Scientist: A lone tryptophan sits among the site's nonpolar side chains on our target, a CAP domain-containing protein from Micromonosporaceae.

The target sequence is: MTENKALTAAARTHSAWMAQTGTFSHTGNAGSNFVARAKAAGYAKPSAENIAYGYRTADTVVQGWMNSTGHRTNILNCKSTTVGVGVVFSASGTPYYTQDFGF

The starting design, a 91-residue minibinder, is: DINENGQTMLEQLKELEKAKGMLRMFFLLRAIAKGKYIRAYRIYKKMSPSSQKVARKILKFVSDEEKERFRKALKKKGLDSSFLDEDDDNQ

Computed backbone of the complex, before any changes:
Amino acid sequence: MTENKALTAAARTHSAWMAQTGTFSHTGNAGSNFVARAKAAGYAKPSAENIAYGYRTADTVVQGWMNSTGHRTNILNCKSTTVGVGVVFSASGTPYYTQDFGF
Amino acid sequence: DINENGQTMLEQLKELEKAKGMLRMFFLLRAIAKGKYIRAYRIYKKMSPSSQKVARKILKFVSDEEKERFRKALKKKGLDSSFLDEDDDNQ
Repeated sequence: MTENKALTAAARTHSAWMAQTGTFSHTGNAGSNFVARAKAAGYAKPSAENIAYGYRTADTVVQGWMNSTGHRTNILNCKSTTVGVGVVFSASGTPYYTQDFGF
Repeated sequence: DINENGQTMLEQLKELEKAKGMLRMFFLLRAIAKGKYIRAYRIYKKMSPSSQKVARKILKFVSDEEKERFRKALKKKGLDSSFLDEDDDNQ
């Protein structure tokens, strides 16, 4: 499992869009889903996405995802070989987190 | 000093630091899931005490069987495995 720079770029772009618009959704800019965003960033085989907002520390974001069955499944799915992450603070200081996985 | 989103270098560094912390916790969990116990130990040992406390709470999602394999691998290498048995919820 390694960090992939294209997935990180896609994840950060989505976090920036959520932070800018205040919209918390897997559907992002121009109606895009994480597959479209990953491919636009140059990654061919995205597998899953986790999002969160408001957690004050990176550790508590991951803890929060682990307390949710769907998010935990994405984290523990060993078929994913790559990951990208993005964190962007809104103008009001609210952090938006995106974690994108790839095969 | 200011990126396309109007952020200072300091703001960008804070975001980068949180992203790195998220990856570190994630790589700890994936190392355990893949049976890479010495790697998982090395990741854990590099964490701050506060991050280690959260990591220990997250370890409750690791089965007793996996924890035992982790413990045995550490003991075989002469490494301290006591953190696998710590209960920080009441401390």

How do the two meet?

Colleague: Every structure and outcome here is a computed prediction, and nothing has been measured. The binder's first helix sets Met22 against that tryptophan, target Trp65, and Phe26 against target Met1, Ile75, Val83 and Phe101. Its third helix lies along target Asp59, Val62, Gln63 and Met66. Each round alters the parent sequence, meaning the best design so far, and is compared with it.

Scientist: What comes of Glu15Gln and Ala19Ile in the first helix, with Phe61Leu in the third?

Colleague: The design ranks about level, so the parent sequence stays. Gln15 still touches target Val87 and Phe89, but lacks glutamate's salt bridge to Arg12 and hydrogen bond to the Phe89 backbone. Ile19 rests more fully on target Val85 and Val87, while Leu61 no longer reaches target Arg72. Gains and losses may cancel.

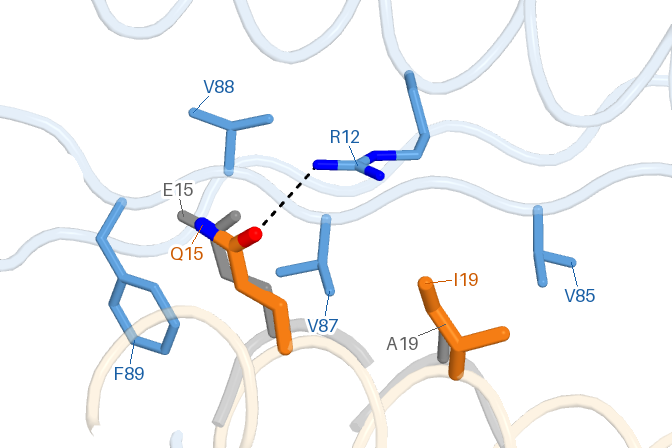
Glu15Gln and Ala19Ile near target Arg12, Val85, Val87 and Phe89, with old side chains gray, new ones orange and target residues blue. Here and below, any dashes link polar atoms that lie close in one sampled model; a bond that most other predictions lack is treated as absent in the text.

Scientist: And Lys14Glu, in the first helix?

Colleague: Predicted affinity hardly moves, and the substitution is dropped. Lys14 has no lasting contact here, whereas Glu14 leans on target Phe89. Charge seems to matter little at this position.

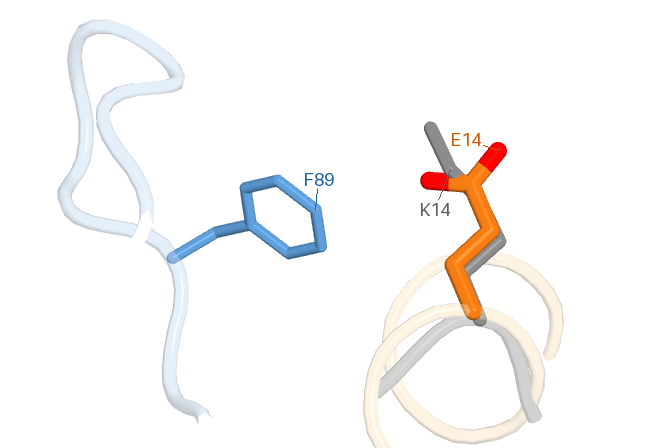
Lys14Glu beside target Phe89.

Scientist: What does Glu15Tyr do alone?

Colleague: It ranks far lower and is discarded. Tyrosine hydrogen-bonds to target Arg12 and the Val85 backbone, but gives up the salt bridge and the contacts with Val88 and Phe89. Since neutral glutamine is tolerated, at least alongside other substitutions, the ring's bulk is a likelier cause than lost charge alone.

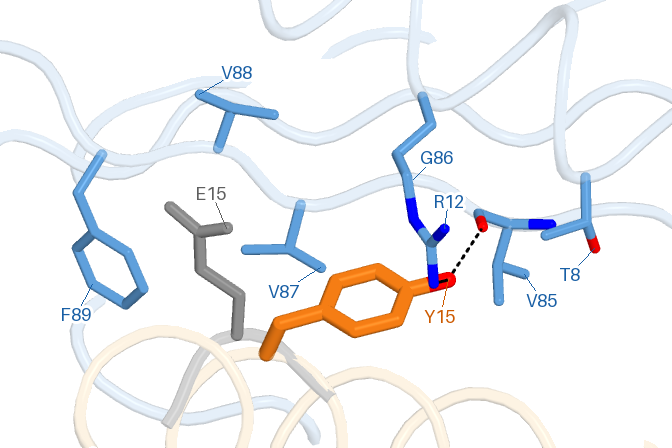
Glu15Tyr with target Arg12 and the stretch from Val85 to Phe89.

Scientist: How about Asn5Leu in the opening loop, plus Glu15Ile and Arg30Thr?

Colleague: Predicted affinity is far lower, so none is kept. The binder can't be placed reliably, leaving its new contacts unknown. In the parent sequence, Asn5 grazes target Arg12, Glu15 pairs with it, and Arg30 hydrogen-bonds to the target backbone at Asn77 and Ser80. Removing several polar links together may be too much, but no single substitution can be blamed.

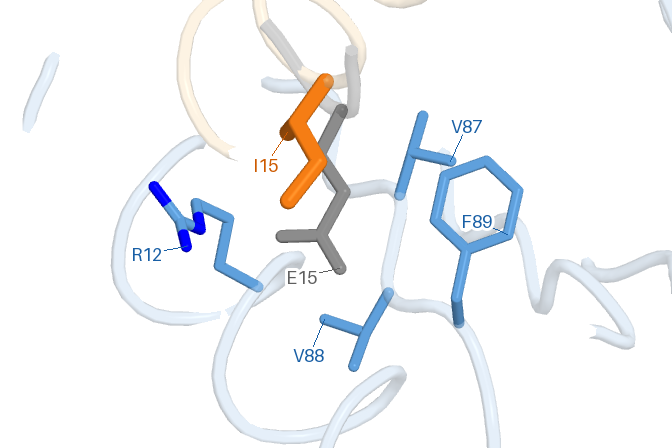
Glu15Ile with target Arg12, Val87, Val88 and Phe89.

Scientist: What happens with Ala19Gly?

Colleague: That design ranks far lower and is set aside. Ala19 only brushes target Val85 and Val87, yet with glycine there is no trustworthy arrangement of the complex. Glycine's flexibility may destabilize the first helix, which carries much of the interface.

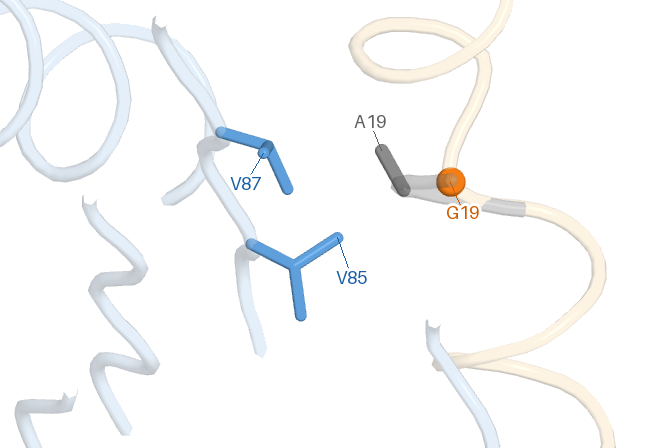
Ala19Gly beside target Val85 and Val87.

Scientist: Suppose the first helix takes Lys18Met, Phe27Val and Lys34His together?

Colleague: The ranking is essentially unchanged, and the parent sequence stands. Met18 trades a hydrogen bond to the target's Arg56 backbone for packing against Thr57 and Tyr97. Meanwhile, the smaller Val27 loses target Met1 and Val83, and His34 scarcely reaches target Cys78. A gain at one position could be masking losses at the others.

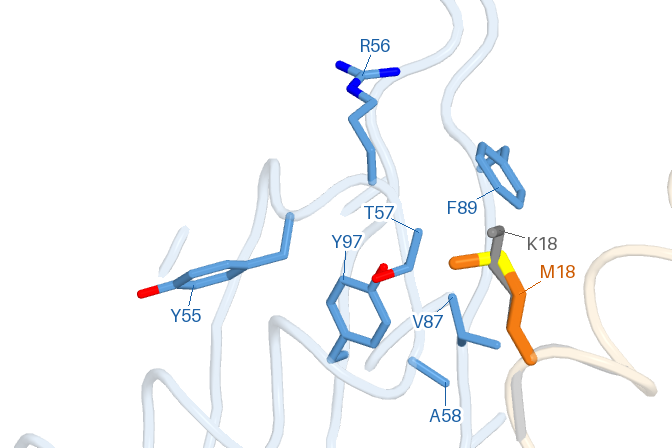
Lys18Met among target Arg56, Thr57, Val87, Phe89 and Tyr97.

Scientist: And Gln7Arg in the opening loop, with Lys18Glu and the third helix's Ile58Tyr?

Colleague: Together they rank lower and aren't retained. Arg7 loses glutamine's hydrogen bond to target Arg12, and Glu18 puts a negative charge by target Val87 and Phe89, though it bonds to the Ala58 backbone. Tyr58 keeps target Met66 but loses Val62 and Gln63, and binder Phe61 loses its contacts too. Tyrosine may disturb how the third helix sits, although this round doesn't isolate it.

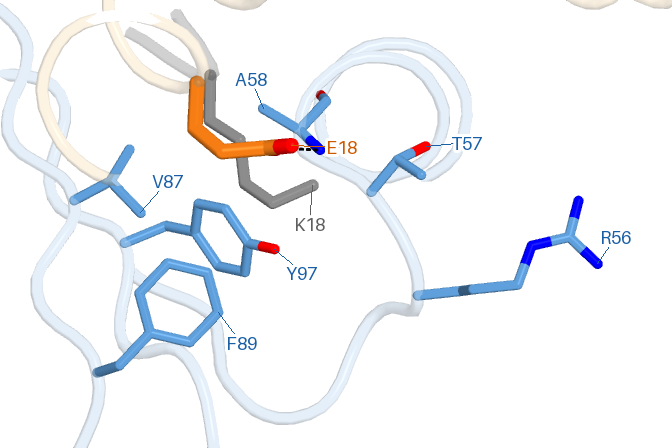
Lys18Glu near target Arg56, Ala58, Val87 and Phe89.

Scientist: What about Lys60Leu, in the third helix?

Colleague: Predicted affinity is much the same, so lysine stays. It only skims target Asn67, and leucine finds no regular partner for its nonpolar side chain.

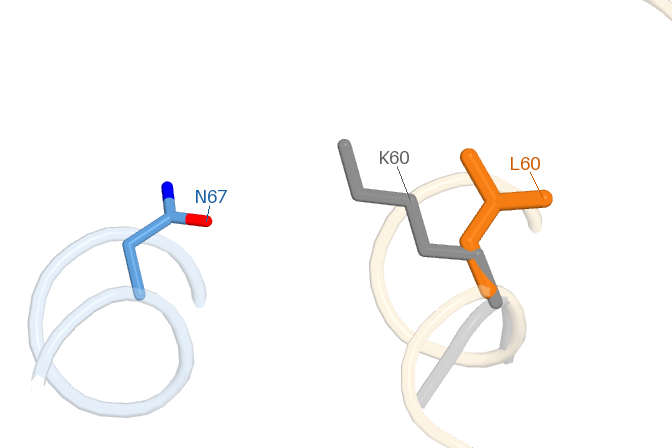
Lys60Leu near target Asn67.

Scientist: How does Lys18Leu fare?

Colleague: It ranks higher and becomes the parent sequence. Leucine gives up the hydrogen bond to the target's Arg56 backbone, keeps Val87 and Phe89, and adds Thr57, Ala58 and Tyr97. This largely nonpolar patch probably suits a side chain that can be buried without stripping water from a charge. Methionine makes similar contacts, but its accompanying substitutions obscure the comparison.

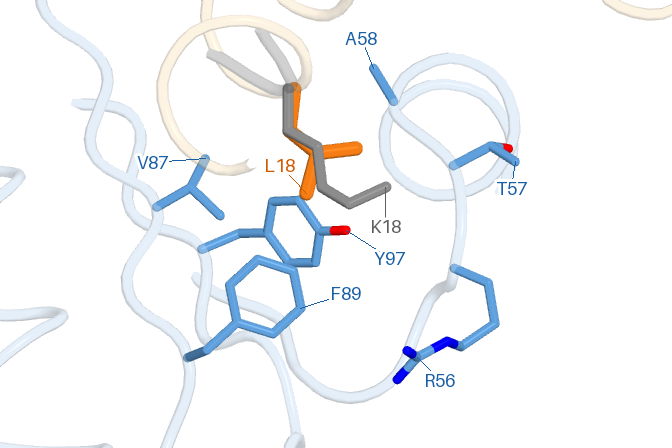
Lys18Leu among target Thr57, Ala58, Val87, Phe89 and Tyr97.

Scientist: What follows from Asn5Tyr, Phe61Leu and, in the fourth helix, Glu66Gln?

Colleague: Predicted affinity is higher, and all three join the parent sequence. Tyr5 lightly brushes target Arg12 and Ala16. Leu61 holds target Met66 and Asn67 but loses Arg72, binder position 66 has no stable contact before or after, and Leu18 slips off target Tyr97. These contacts don't explain the gain, and no one substitution can take the credit.

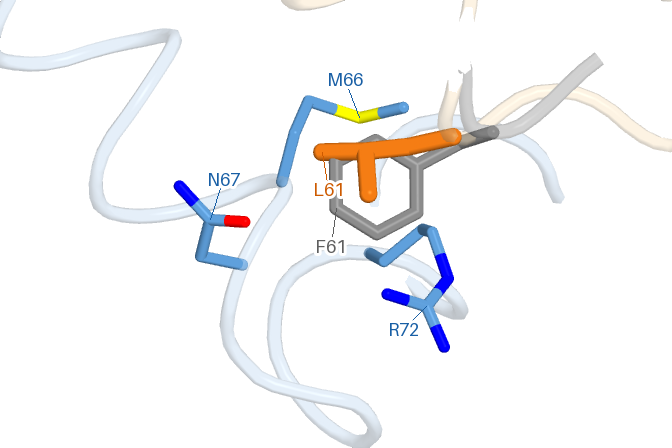
Phe61Leu with target Met66, Asn67 and Arg72.

Scientist: Where do Ala19Ile, Arg30Asn and the third helix's Val54His leave the design?

Colleague: It ranks lower, so they are left behind. Ile19 again meets target Val85 and Val87, but Asn30 loses the backbone bonds to target Asn77 and Ser80. His54 keeps target Asp59 while losing Gln63, and binder Glu15 no longer bonds to the target's Phe89 backbone. Any of these changes might contribute.

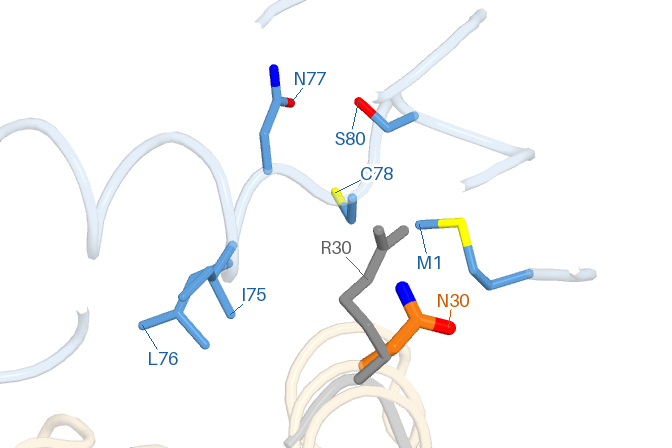
Arg30Asn with target Met1, Leu76, Asn77 and Ser80.

Scientist: And Arg30Asn by itself?

Colleague: It comes out about even and isn't adopted. The same bonds to target Asn77 and Ser80 vanish, while contact with Met1 persists and binder Ala33 gains target Leu76. Those bonds therefore look dispensable, and the previous decline probably involves Ala19Ile, Val54His or the combination.

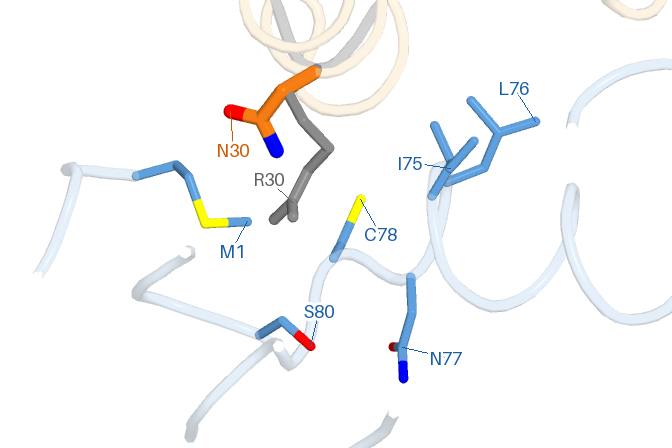
Arg30Asn alone, near target Met1, Leu76, Asn77 and Ser80.

Scientist: What is the effect of Ser51Leu, in the third helix?

Colleague: Predicted affinity is far lower, and serine is retained. Its hydroxyl hydrogen-bonds to target Asp59, which leucine cannot do, and leucine finds no lasting contact instead. Binder Met25, Leu29 and Val54 also lose target Asp59, Ile75 and Gln63, respectively. A small polar side chain here seems to help seat both helices.

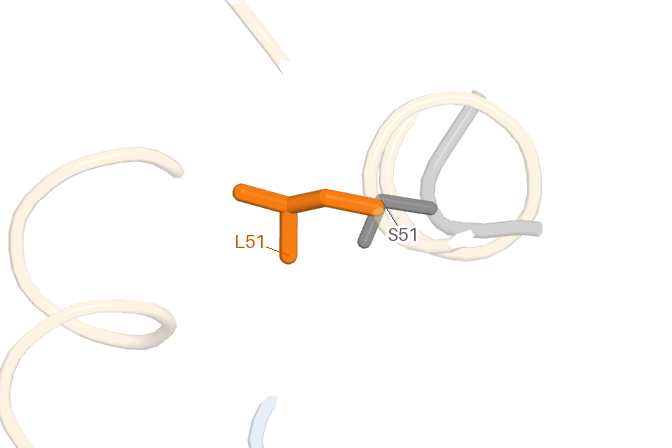
Ser51Leu, with the old binder laid onto the new pose and no target residue close enough to draw.

Scientist: How does Glu11Gln in the first helix compare?

Colleague: It ranks alongside the parent sequence, which stays. Gln11 reaches target Phe89, where glutamate has no consistent partner, and Leu18 regains target Tyr97. The extra contact brings no evident benefit.

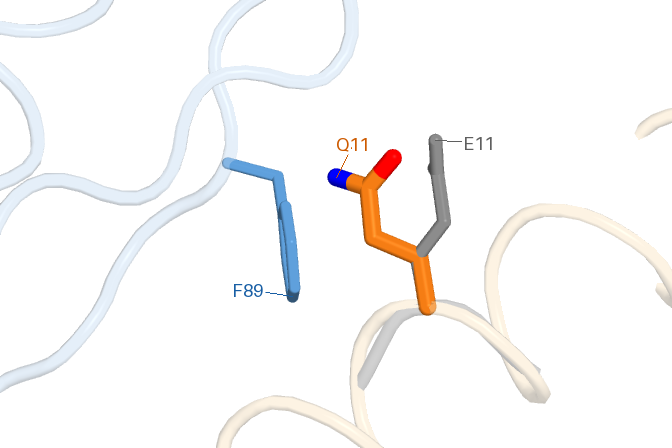
Glu11Gln beside target Phe89.

Scientist: And Ser63Pro, in the loop after the third helix?

Colleague: There is no real change in predicted affinity, so it isn't carried forward. Serine makes no sustained contact, and proline just grazes target Leu76, while Leu18 again recovers target Tyr97. The loop apparently accommodates the stiffer residue.

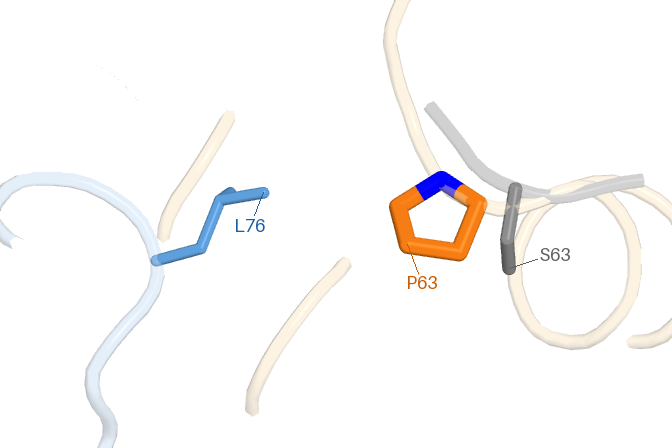
Ser63Pro near target Leu76.

Scientist: What about Gln7Ile with Met22Phe and Phe27Trp?

Colleague: The design ranks far lower, and all three are dropped. Ile7 can't hydrogen-bond to target Arg12. Phe22 keeps target Trp65 and gains Gln99, but loses Ala58 and Val61. Trp27 adds target Thr2, while binder Leu23 loses target Glu3. A rigid ring may fit around Trp65 less well than flexible methionine, though the three effects can't be separated.

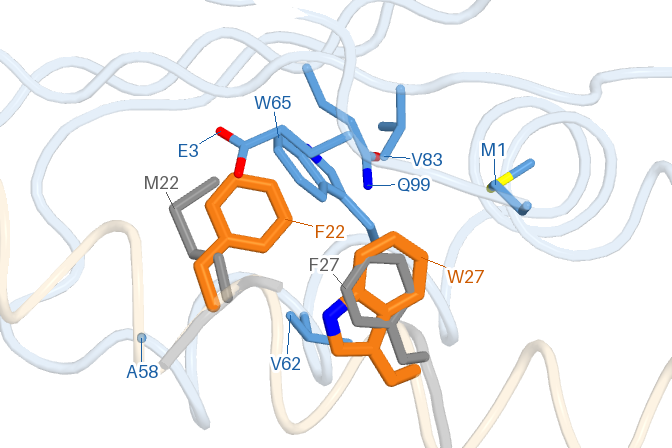
Met22Phe and Phe27Trp among target Met1, Ala58, Val62, Trp65, Val83 and Gln99.

Scientist: What does Asn3Trp do in the opening loop?

Colleague: The ranking holds about steady, and the parent sequence is kept. Asn3 has only a glancing contact with target Arg12, and tryptophan settles nowhere on the target. Binder Gln7 also loses its bond to Arg12, suggesting that this bond matters little.

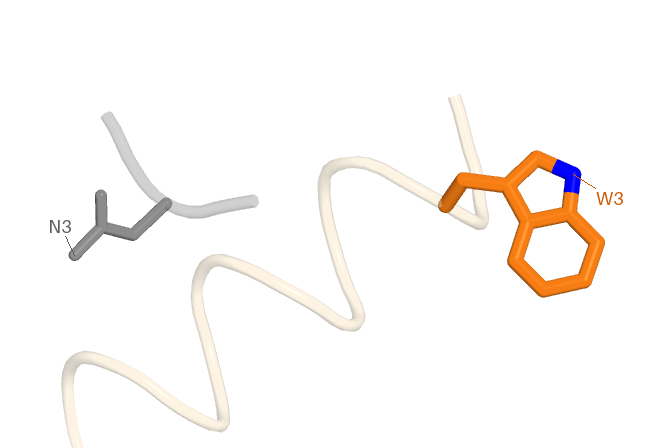
Asn3Trp, with the old binder overlaid on the new pose and no target residue near enough to show.

Scientist: Which design is best overall?

Colleague: The one carrying Asn5Tyr, Lys18Leu, Phe61Leu and Glu66Gln. It ranks far higher than the start, and its interface is predicted with confidence.

Its sequence is: DINEYGQTMLEQLKELELAKGMLRMFFLLRAIAKGKYIRAYRIYKKMSPSSQKVARKILKLVSDEQKERFRKALKKKGLDSSFLDEDDDNQ

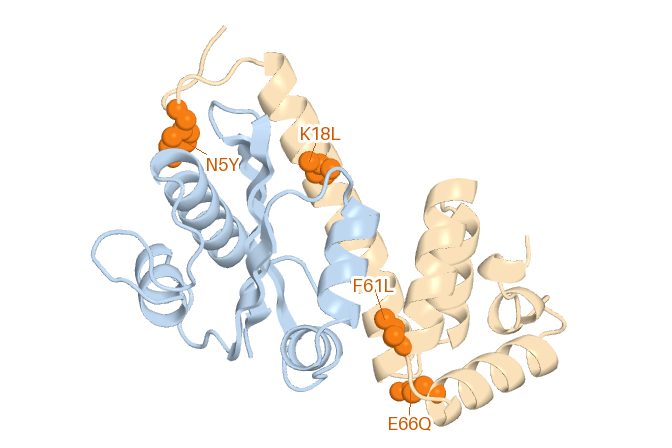
The final complex, with the target pale blue, the binder pale orange and side chains that differ from the start as orange spheres.

Scientist: So what does this target want from a binder?

Colleague: The predictions favor a nonpolar face on the first helix. Leu18, the only substitution to help on its own, covers the patch around target Val87 and Phe89. Met22 lies against target Trp65, and Phe26 and Phe27 against target Met1 and Val83. On the third helix, aliphatic Val54, Ile58 and Leu61 follow the target helix from Asp59 to Asn67.

They also favor two polar anchors: Glu15 by target Arg12 and the Phe89 backbone, where glutamine may serve too, and the small Ser51 by target Asp59. The hydrogen bonds from binder Gln7 and Arg30 look optional, and added contacts at the rim don't reliably help.

In the binder, the predictions argue against tyrosine at 15, glycine at 19 and leucine at 51. Isoleucine at 15 and aromatic rings at 22, 54 or 58 also deserve caution, though that evidence comes only from combined substitutions.